Substitutions in a nanobody designed against a lipoprotein

Target lipoprotein: MKAPAFGIAVLISLAALAGCQSSSKPGPGGLAFSSSKAALPTMERVALAANSCWFKSGDSSFKPYRLAPELNSYSGRPRILVVPGNNPGGRPLLVVHAEGNPAKVEAFGPLMGNSLGNRIATDVRRWADGQSDCNAKG

Starting nanobody: QVQLQESGGGLVQAGGSLRLSCAASGSDISLYIVTWYRQAPGKQREWVATMPSTGELFYASSVEGRFTLSRDNAKNTVYLQMNSLKPEDTAVYYCNLVNLDKQYWGQGTQVTVSS

Co-folded model of the target and the binder:
């Protein structure tokens, strides 16, 4: 019982090797770019589009979360927060803020570390550039 | 163009402390969003802490009160001070730098907390 059992064991081993976790892609870690406009108008566009496209649309990727815009420029740094839907007073999972004119836009937080972060980066850049569509058309 | 070097990992007993360093060359680290991630075997990469270029500090709830970010501009380095370490903090820790549509990742530094 050597050759057949050994051959089967090799197939099982090969199947196990083929089952390695190589499908999960990490996110970008963060996003930073310059907008063509000042911080407040840039973040107003981003906030409106995020509300529409991530939340009002019923996007399943954002169902666990809630949007908390903080566009009052008390520090000159308007921002939006994405927070846990069941704990909206908790720590933000995503911060998108901007400062200056032209604005430097930054996005960071735990959502930027996973594959949703790639979608967030594409959407935020598109909306900051003045587009309002919900699809990340390449 | 930008080079990162992480250091400061090692083996430590539970309750102990380590300080991780993320040293940059080729650009001013204060211009970057600096994020620490960690990854334990068989788990997805987990966000730990972020210092955006504006200098605000954000921490995962699992490490808040135990871990502290800081920056030394003269050494072009961001630090993660890790106190009160627990076995569940065992992971490879990665530094991520982001600015102007570019990102950089370090090679990782192993932190092992024995019980």
């Amino acid at each position: 019982m050597k050759a057949p059992a050994f051959g089967i064991a090799v197939l099982i081993s090969l199947a196990a090797l083929a089952g390695c976790q190589s499908s999960s892609k990490p996110g970008p870690g963060g996003l930073a770019f310059s907008s063509s406009k000042a911080a407040l108008p840039t973040m107003e566009r981003v906030a409106l589009a995020a509300n529409s496209c991530w939340f009002k649309s019923g996007d399943s990727s954002f169902k666990p979360y809630r949007l908390a815009p903080e566009l009052n420029s008390y520090s000159g740094r308007p921002r939006i927060l994405v927070v846990p839907g069941n704990n909206p007073g908790g720590r933000p999972l995503l911060v998108v803020h901007a400062e200056g004119n032209p604005a430097k836009v930054e996005a960071f937080g735990p959502l930027m570390g996973n594959s949703l972060g790639n979608r967030i980066a594409t959407d935020v850049r598109r909306w900051a550039d003045g587009q309002s569509d919900c699809n990340a058309k390449g | 163009q930008v080079q990162l070097q992480e250091s400061g990992g090692g083996l430590v007993q539970a309750g102990g402390s380590l300080r991780l360093s993320c040293a940059a060359s080729g650009s001013d680290i204060s211009l970057y969003i600096v994020t620490w991630y960690r990854q334990a075997p068989g788990k997805q990469r987990e966000w730990v802490a972020t210092m955006p270029s504006t200098g605000e500090l954000f921490y995962a709830s699992s490490v808040e009160g135990r871990f502290t970010l800081s920056r030394d501009n003269a050494k072009n380095t961001v630090y993660l001070q890790m106190n009160s370490l627990k076995p569940e903090d065992t992971a490879v820790y990665y530094c991520n730098l982001v600015n102007l549509d570019k990102q950089y990742w370090g090679q990782g530094t192993q932190v092992t907390v024995s019980s």

The site comprised target strand residues (including A32, R79, H97, E99, K104, E106 and F108), loops (including P28 to G30, R77 and R91) and helical residues such as P110 and R125. In the starting complex, the binder's CDR1 and CDR2 lay against the strands, CDR3 ran alongside target residues 28 to 32, and framework residues Y37, W47 and E64 added further contacts. Numbering is sequential along each chain and follows no antibody scheme.

All structures and binding outcomes were computed, not measured. Each mutant was built on and compared with the baseline, the best design up to that point.

1. The binder bearing S53->G was predicted to stick to the target far worse than the baseline. In CDR2, S53 had hydrogen-bonded to target E106 through its backbone and its hydroxyl. Glycine kept only the backbone bond, and binder L31 lost its bond to target K104. New contacts formed elsewhere, but apparently could not replace a hydroxyl paired with a carboxylate.

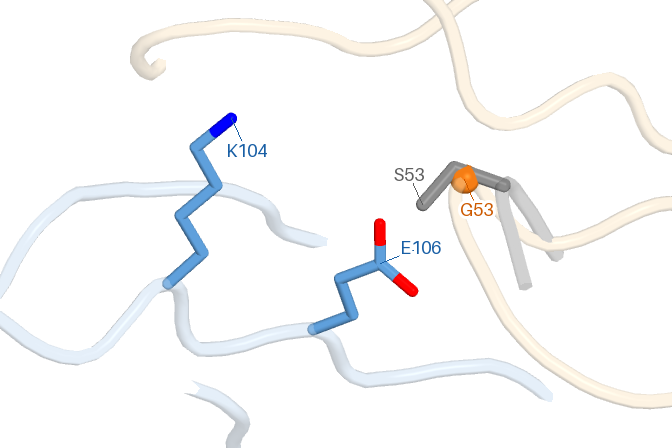
S53->G near target K104 and E106, with the old side chain in gray, the new one in orange and target residues in blue. These views use one predicted model apiece and draw its polar contacts as dashes; a bond that most other predictions lack is treated as absent in the text.

2. For S53->G + N96->E, the prediction was a large setback. No reliable binding mode emerged. Binder N96, in CDR3, had only grazed target P28, G29 and G30, which offer no positive charge to a glutamate. Because S53->G had already fared badly alone, the effect of N96->E could not be separated.

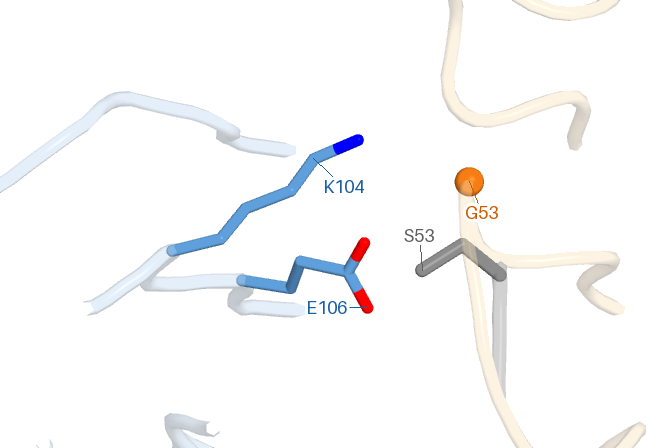
S53->G beside target K104 and E106.

3. As a result of S53->M + F58->Y, much predicted affinity was lost. The complex could not be modelled with confidence. Methionine lacks the hydroxyl that had bonded to target E106, while tyrosine added one to a CDR2 ring resting on target P92, V95 and F108. This mutant alone could not apportion the loss.

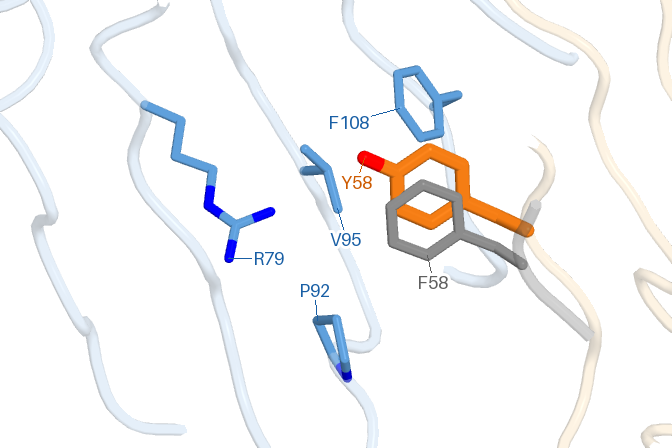
F58->Y with target R79, P92, V95 and F108.

4. The I33->V variant was assessed, and the computed verdict was beneficial. In CDR1, isoleucine had rested against target E106; valine reached both E106 and F108. Binder N96 and W105 also gained contact with target G29, and binder V98 with target A32. Removing one methyl group may have let the surfaces settle closer. This mutant became the baseline.

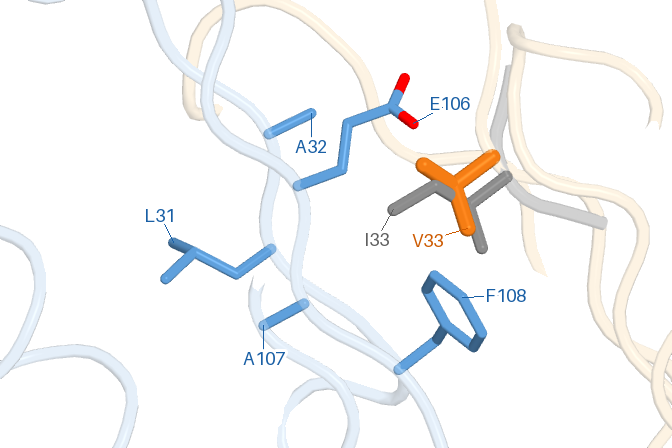
I33->V among target L31, A32, E106, A107 and F108.

5. With L31->W present, the binder's hold on the target was expected to loosen. This CDR1 residue bonded to target K104 through its backbone, before and after, and the large indole found no contact of its own. Binder Q103 gained a hydrogen bond to the target P28 backbone, so the contacts did not explain the decline.

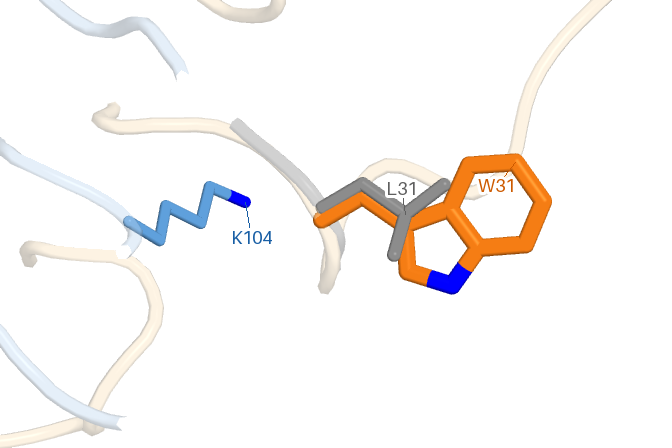
L31->W next to target K104.

6. The binder bearing N96->S was modelled as binding far worse than the baseline. In the current baseline, N96 hydrogen-bonded to the backbone of target P28 and lay against G29. With serine, no dependable pose was found. A glycine-rich loop offers mainly backbone groups, and the shorter side chain probably could not reach them as the amide had.

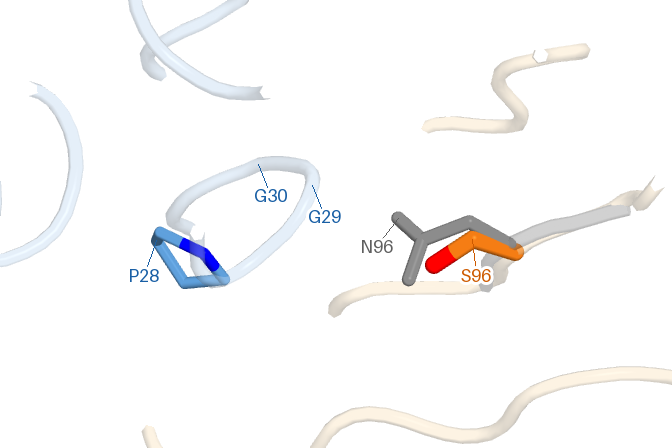
N96->S, overlaid on the baseline pose, with target P28, G29 and G30.

7. For L100->Y, the computed outcome was a setback. This CDR3 residue paired backbone to backbone with target A32, and tyrosine preserved the pairing without adding any contact. The contacts gave no clear cause, although an aromatic ring may be harder than leucine to accommodate beside this strand.

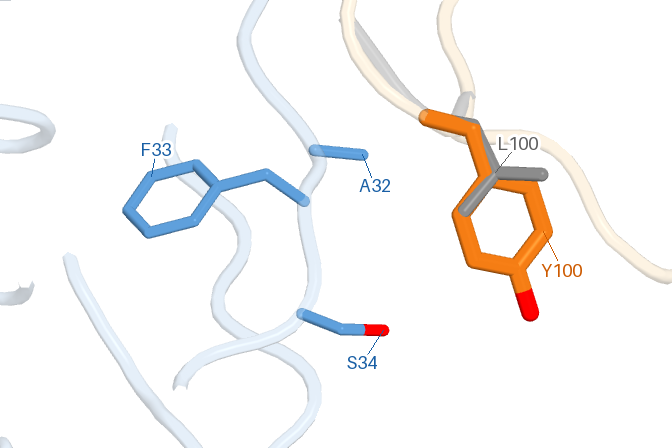
L100->Y near target A32, F33 and S34, with the previous binder overlaid on the new pose.

8. As a result of S53->T, predicted affinity was lost. Threonine retained the backbone and side-chain hydrogen bonds to target E106 and also pressed against that residue. Binder Q103 gained a bond to target P28, but binder V33 lost contact with target F108. A hydroxyl thus seemed insufficient by itself, and the extra methyl may have crowded a close fit.

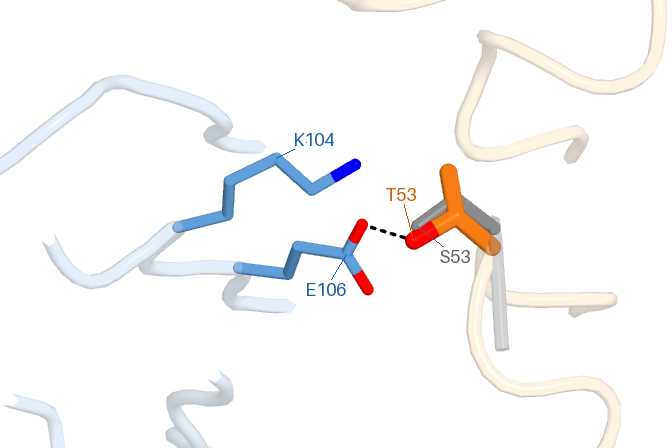
S53->T beside target K104 and E106.

9. The L100->W variant was evaluated, and the predicted verdict was strongly detrimental. Tryptophan lay against target F33 and S34, but the backbone pairing with A32 disappeared. Binder V33, V98 and N99 lost their respective contacts with target F108, A32 and K104, although binder R45 gained a bond to target G113. Together with mutant 7, this suggested that bulky rings at this position cost more than they return.

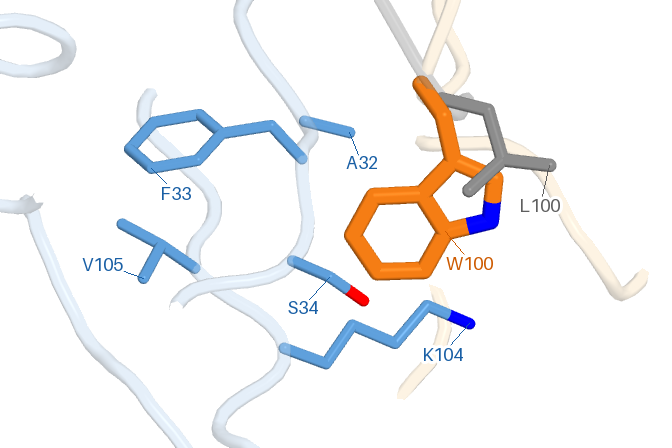
L100->W with target A32, F33, S34, K104 and V105.

10. With T54->Q + F58->Y present, the binder's hold was predicted to tighten. Residue 54, in CDR2, exchanged contacts with target R77 and H97 for one with E99. F58 had touched only target F108 in this baseline, whereas Y58 also reached P92 and V95 and hydrogen-bonded to R79. Tyrosine plausibly suited a nonpolar patch bordered by arginine, but neither substitution was tested alone. Both were carried forward.

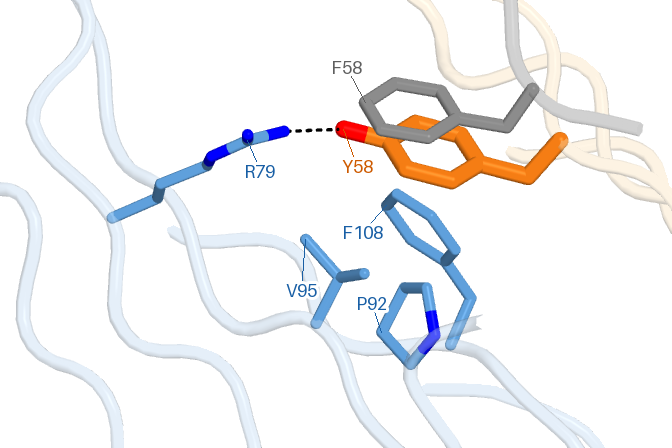
F58->Y against target R79, P92, V95 and F108.

11. The binder bearing S53->M was expected to bind far worse than the baseline. It yielded no convincing complex. Methionine is longer than serine and cannot donate a side-chain hydrogen bond to target E106. This substitution could therefore have accounted for the loss in mutant 3. With the glycine and threonine results, it pointed to a need for both small size and a hydroxyl.

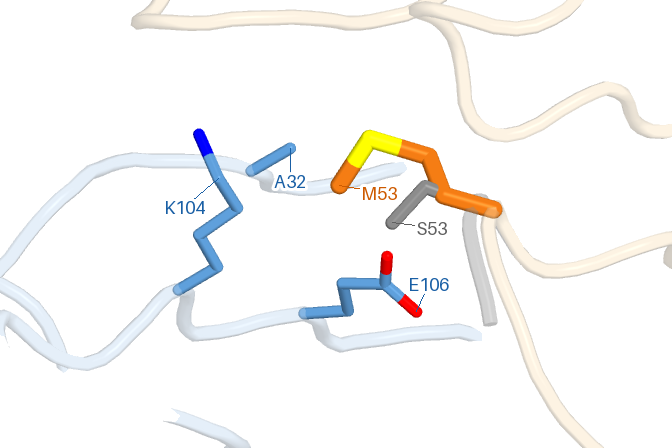
S53->M near target A32, K104 and E106.

12. For T50->A + Q54->E, the prediction was a setback. A50, in CDR2, touched target F108 as threonine had. E54 kept the contact with target E99 and added R77, but placed one negative charge close to another. Binder E56 gained a salt bridge to target R79. Repulsion from E99 was a plausible cause, though a contribution from the smaller residue 50 could not be excluded.

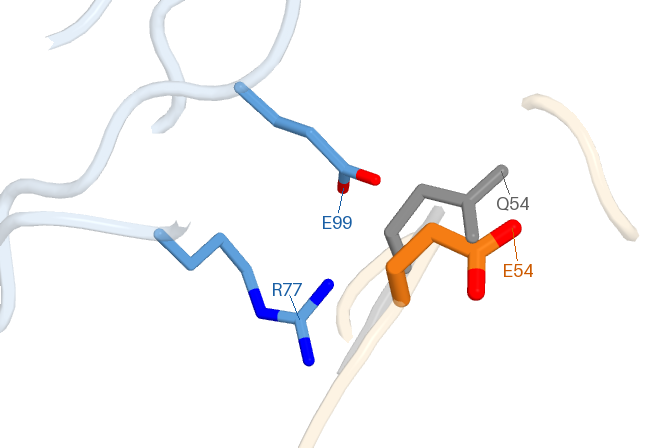
Q54->E with target R77 and E99.

13. As a result of Y32->V, computed affinity was lost. Binder Y32, in CDR1, had made no consistent target contact, and valine merely brushed target K104. Binder N99 lost its hydrogen bond to K104, while binder E56 gained a salt bridge to target R79. The tyrosine may have acted indirectly, by supporting the neighbouring loops.

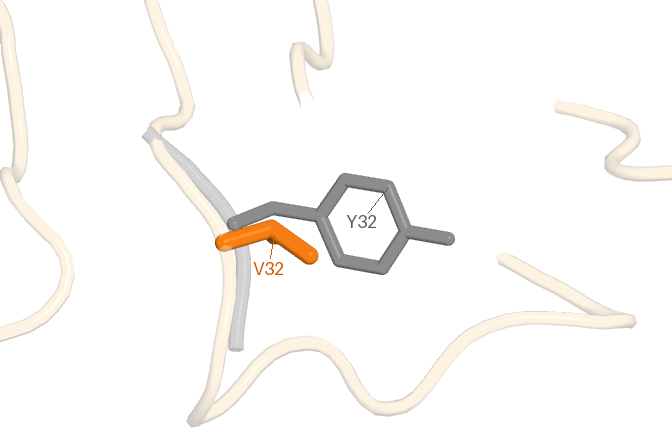
Y32->V, with no target residue close enough to be drawn.

14. The T50->Y + Y58->H variant was assessed, and the computed verdict was strongly detrimental. No reliable pose was obtained. Both original residues had touched target F108, and Y58 had also engaged R79, P92 and V95. Tyrosine at 50 may have overfilled the space, and the shorter, more polar histidine may have covered the patch poorly; the two effects were not separated.

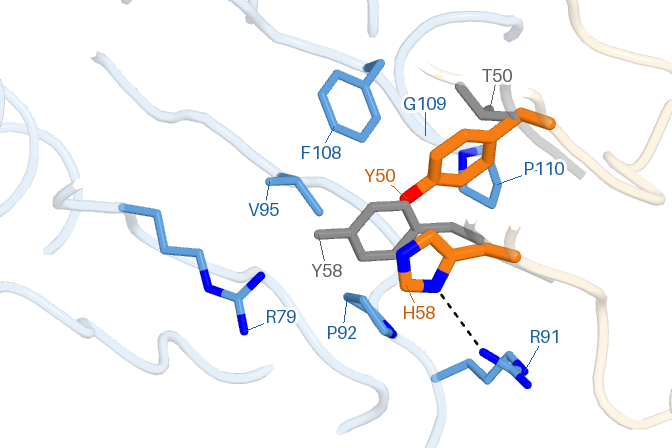
T50->Y + Y58->H with target R79, R91, P92, V95, F108, G109 and P110.

15. With G55->F present, the binder's hold was expected to loosen greatly. G55, in CDR2, had made only glancing contact with target R77, and the mutant could not be placed confidently on the target. Glycine permits backbone angles unfavourable to other residues, so phenylalanine may have distorted the loop or simply lacked room.

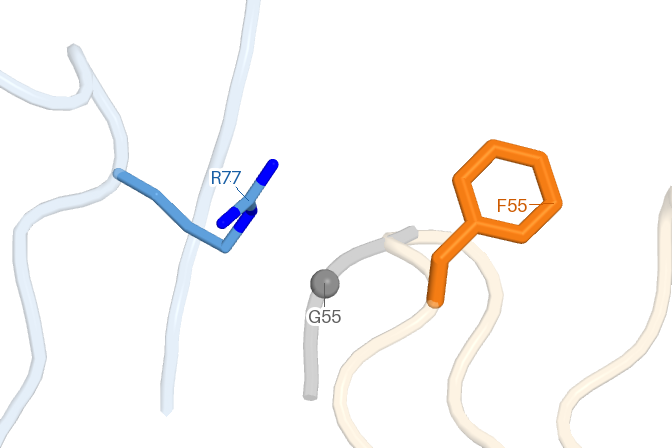
G55->F, overlaid on the baseline pose, near target R77.

16. The binder bearing P52->K was predicted to stick far worse than the baseline. P52 had nestled against the rings of target H97 and F108; with lysine, the binding mode was uncertain. A long, charged side chain probably suited this aromatic surface poorly, despite the nearby target E106, and CDR2 may also have needed the rigidity of proline.

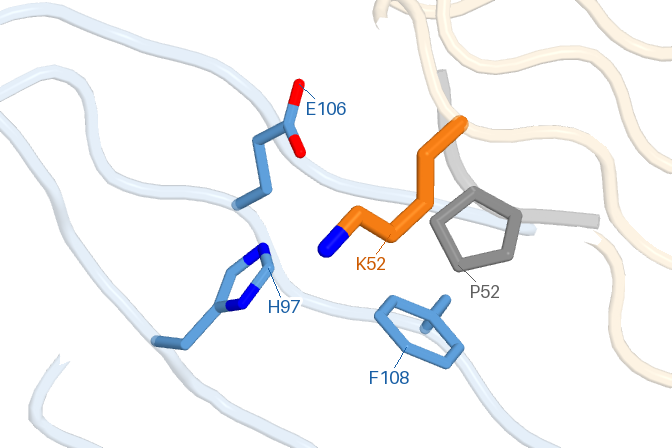
P52->K with target H97, E106 and F108.

17. For V98->A, the prediction was an improvement. In CDR3, alanine kept the contacts with target G30 and L31 but gave up A32. Binder N96 bonded to the target P28 backbone and binder E56 formed a salt bridge with target R79, while binder Y58 lost contact with target P92. That bridge had also appeared in mutants 12 and 13, so it was unlikely to be the whole explanation. The smaller side chain may have let CDR3 approach the target loop more closely. The substitution was retained.

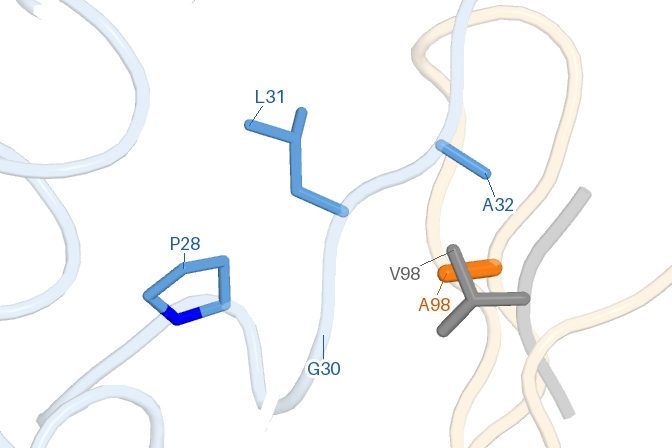
V98->A alongside target P28, G30, L31 and A32.

The best design overall carried I33->V + T54->Q + F58->Y + V98->A. It was predicted to bind far better than the starting nanobody, with a confidently modelled interface.

Final nanobody: QVQLQESGGGLVQAGGSLRLSCAASGSDISLYVVTWYRQAPGKQREWVATMPSQGELYYASSVEGRFTLSRDNAKNTVYLQMNSLKPEDTAVYYCNLANLDKQYWGQGTQVTVSS

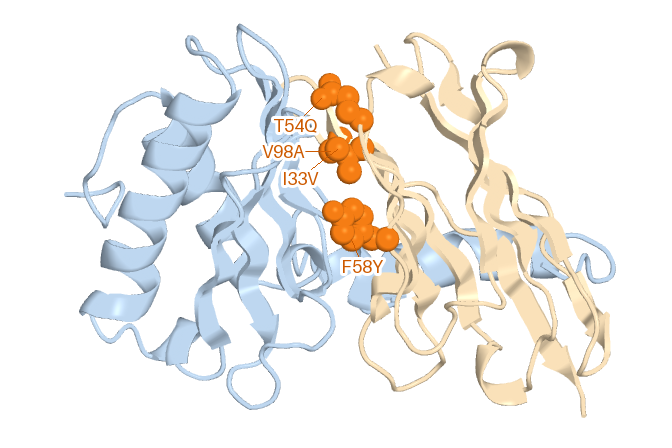
The final complex, with the target in pale blue, the binder in pale orange and side chains that differ from the start as orange spheres.

On the target's strand face, the predictions favored a close fit by compact binder residues: serine at 53 bonding to target E106, proline at 52 against H97 and F108, and valine at 33 against E106 and F108. Neutral glutamine at 54 beside target E99 and tyrosine at 58, spanning R79, V95 and F108, were favored as a pair. Threonine at 50, glycine at 55, leucine at 31 and tyrosine at 32 were best left unchanged among the options tried.

Along target residues 28 to 32, the predictions favored asparagine at binder position 96, alanine at 98 and leucine at 100, with the backbones of 100 and 101 paired to target A32. The final interface also included the untested salt bridges from binder E56, E64 and D101 to target R79, R91 and R125, respectively, and framework contacts from Y37 and W47.

The predictions argued against large aromatics at binder positions 31, 55 and 100, lysine at 52, shortening residue 96, and any tested replacement of S53. Less certainly, they disfavored an acid at 54 and tyrosine at 50 combined with histidine at 58. Overall, they favored small adjustments that preserved the hydrogen bonds to the target's strands and glycine-rich loop.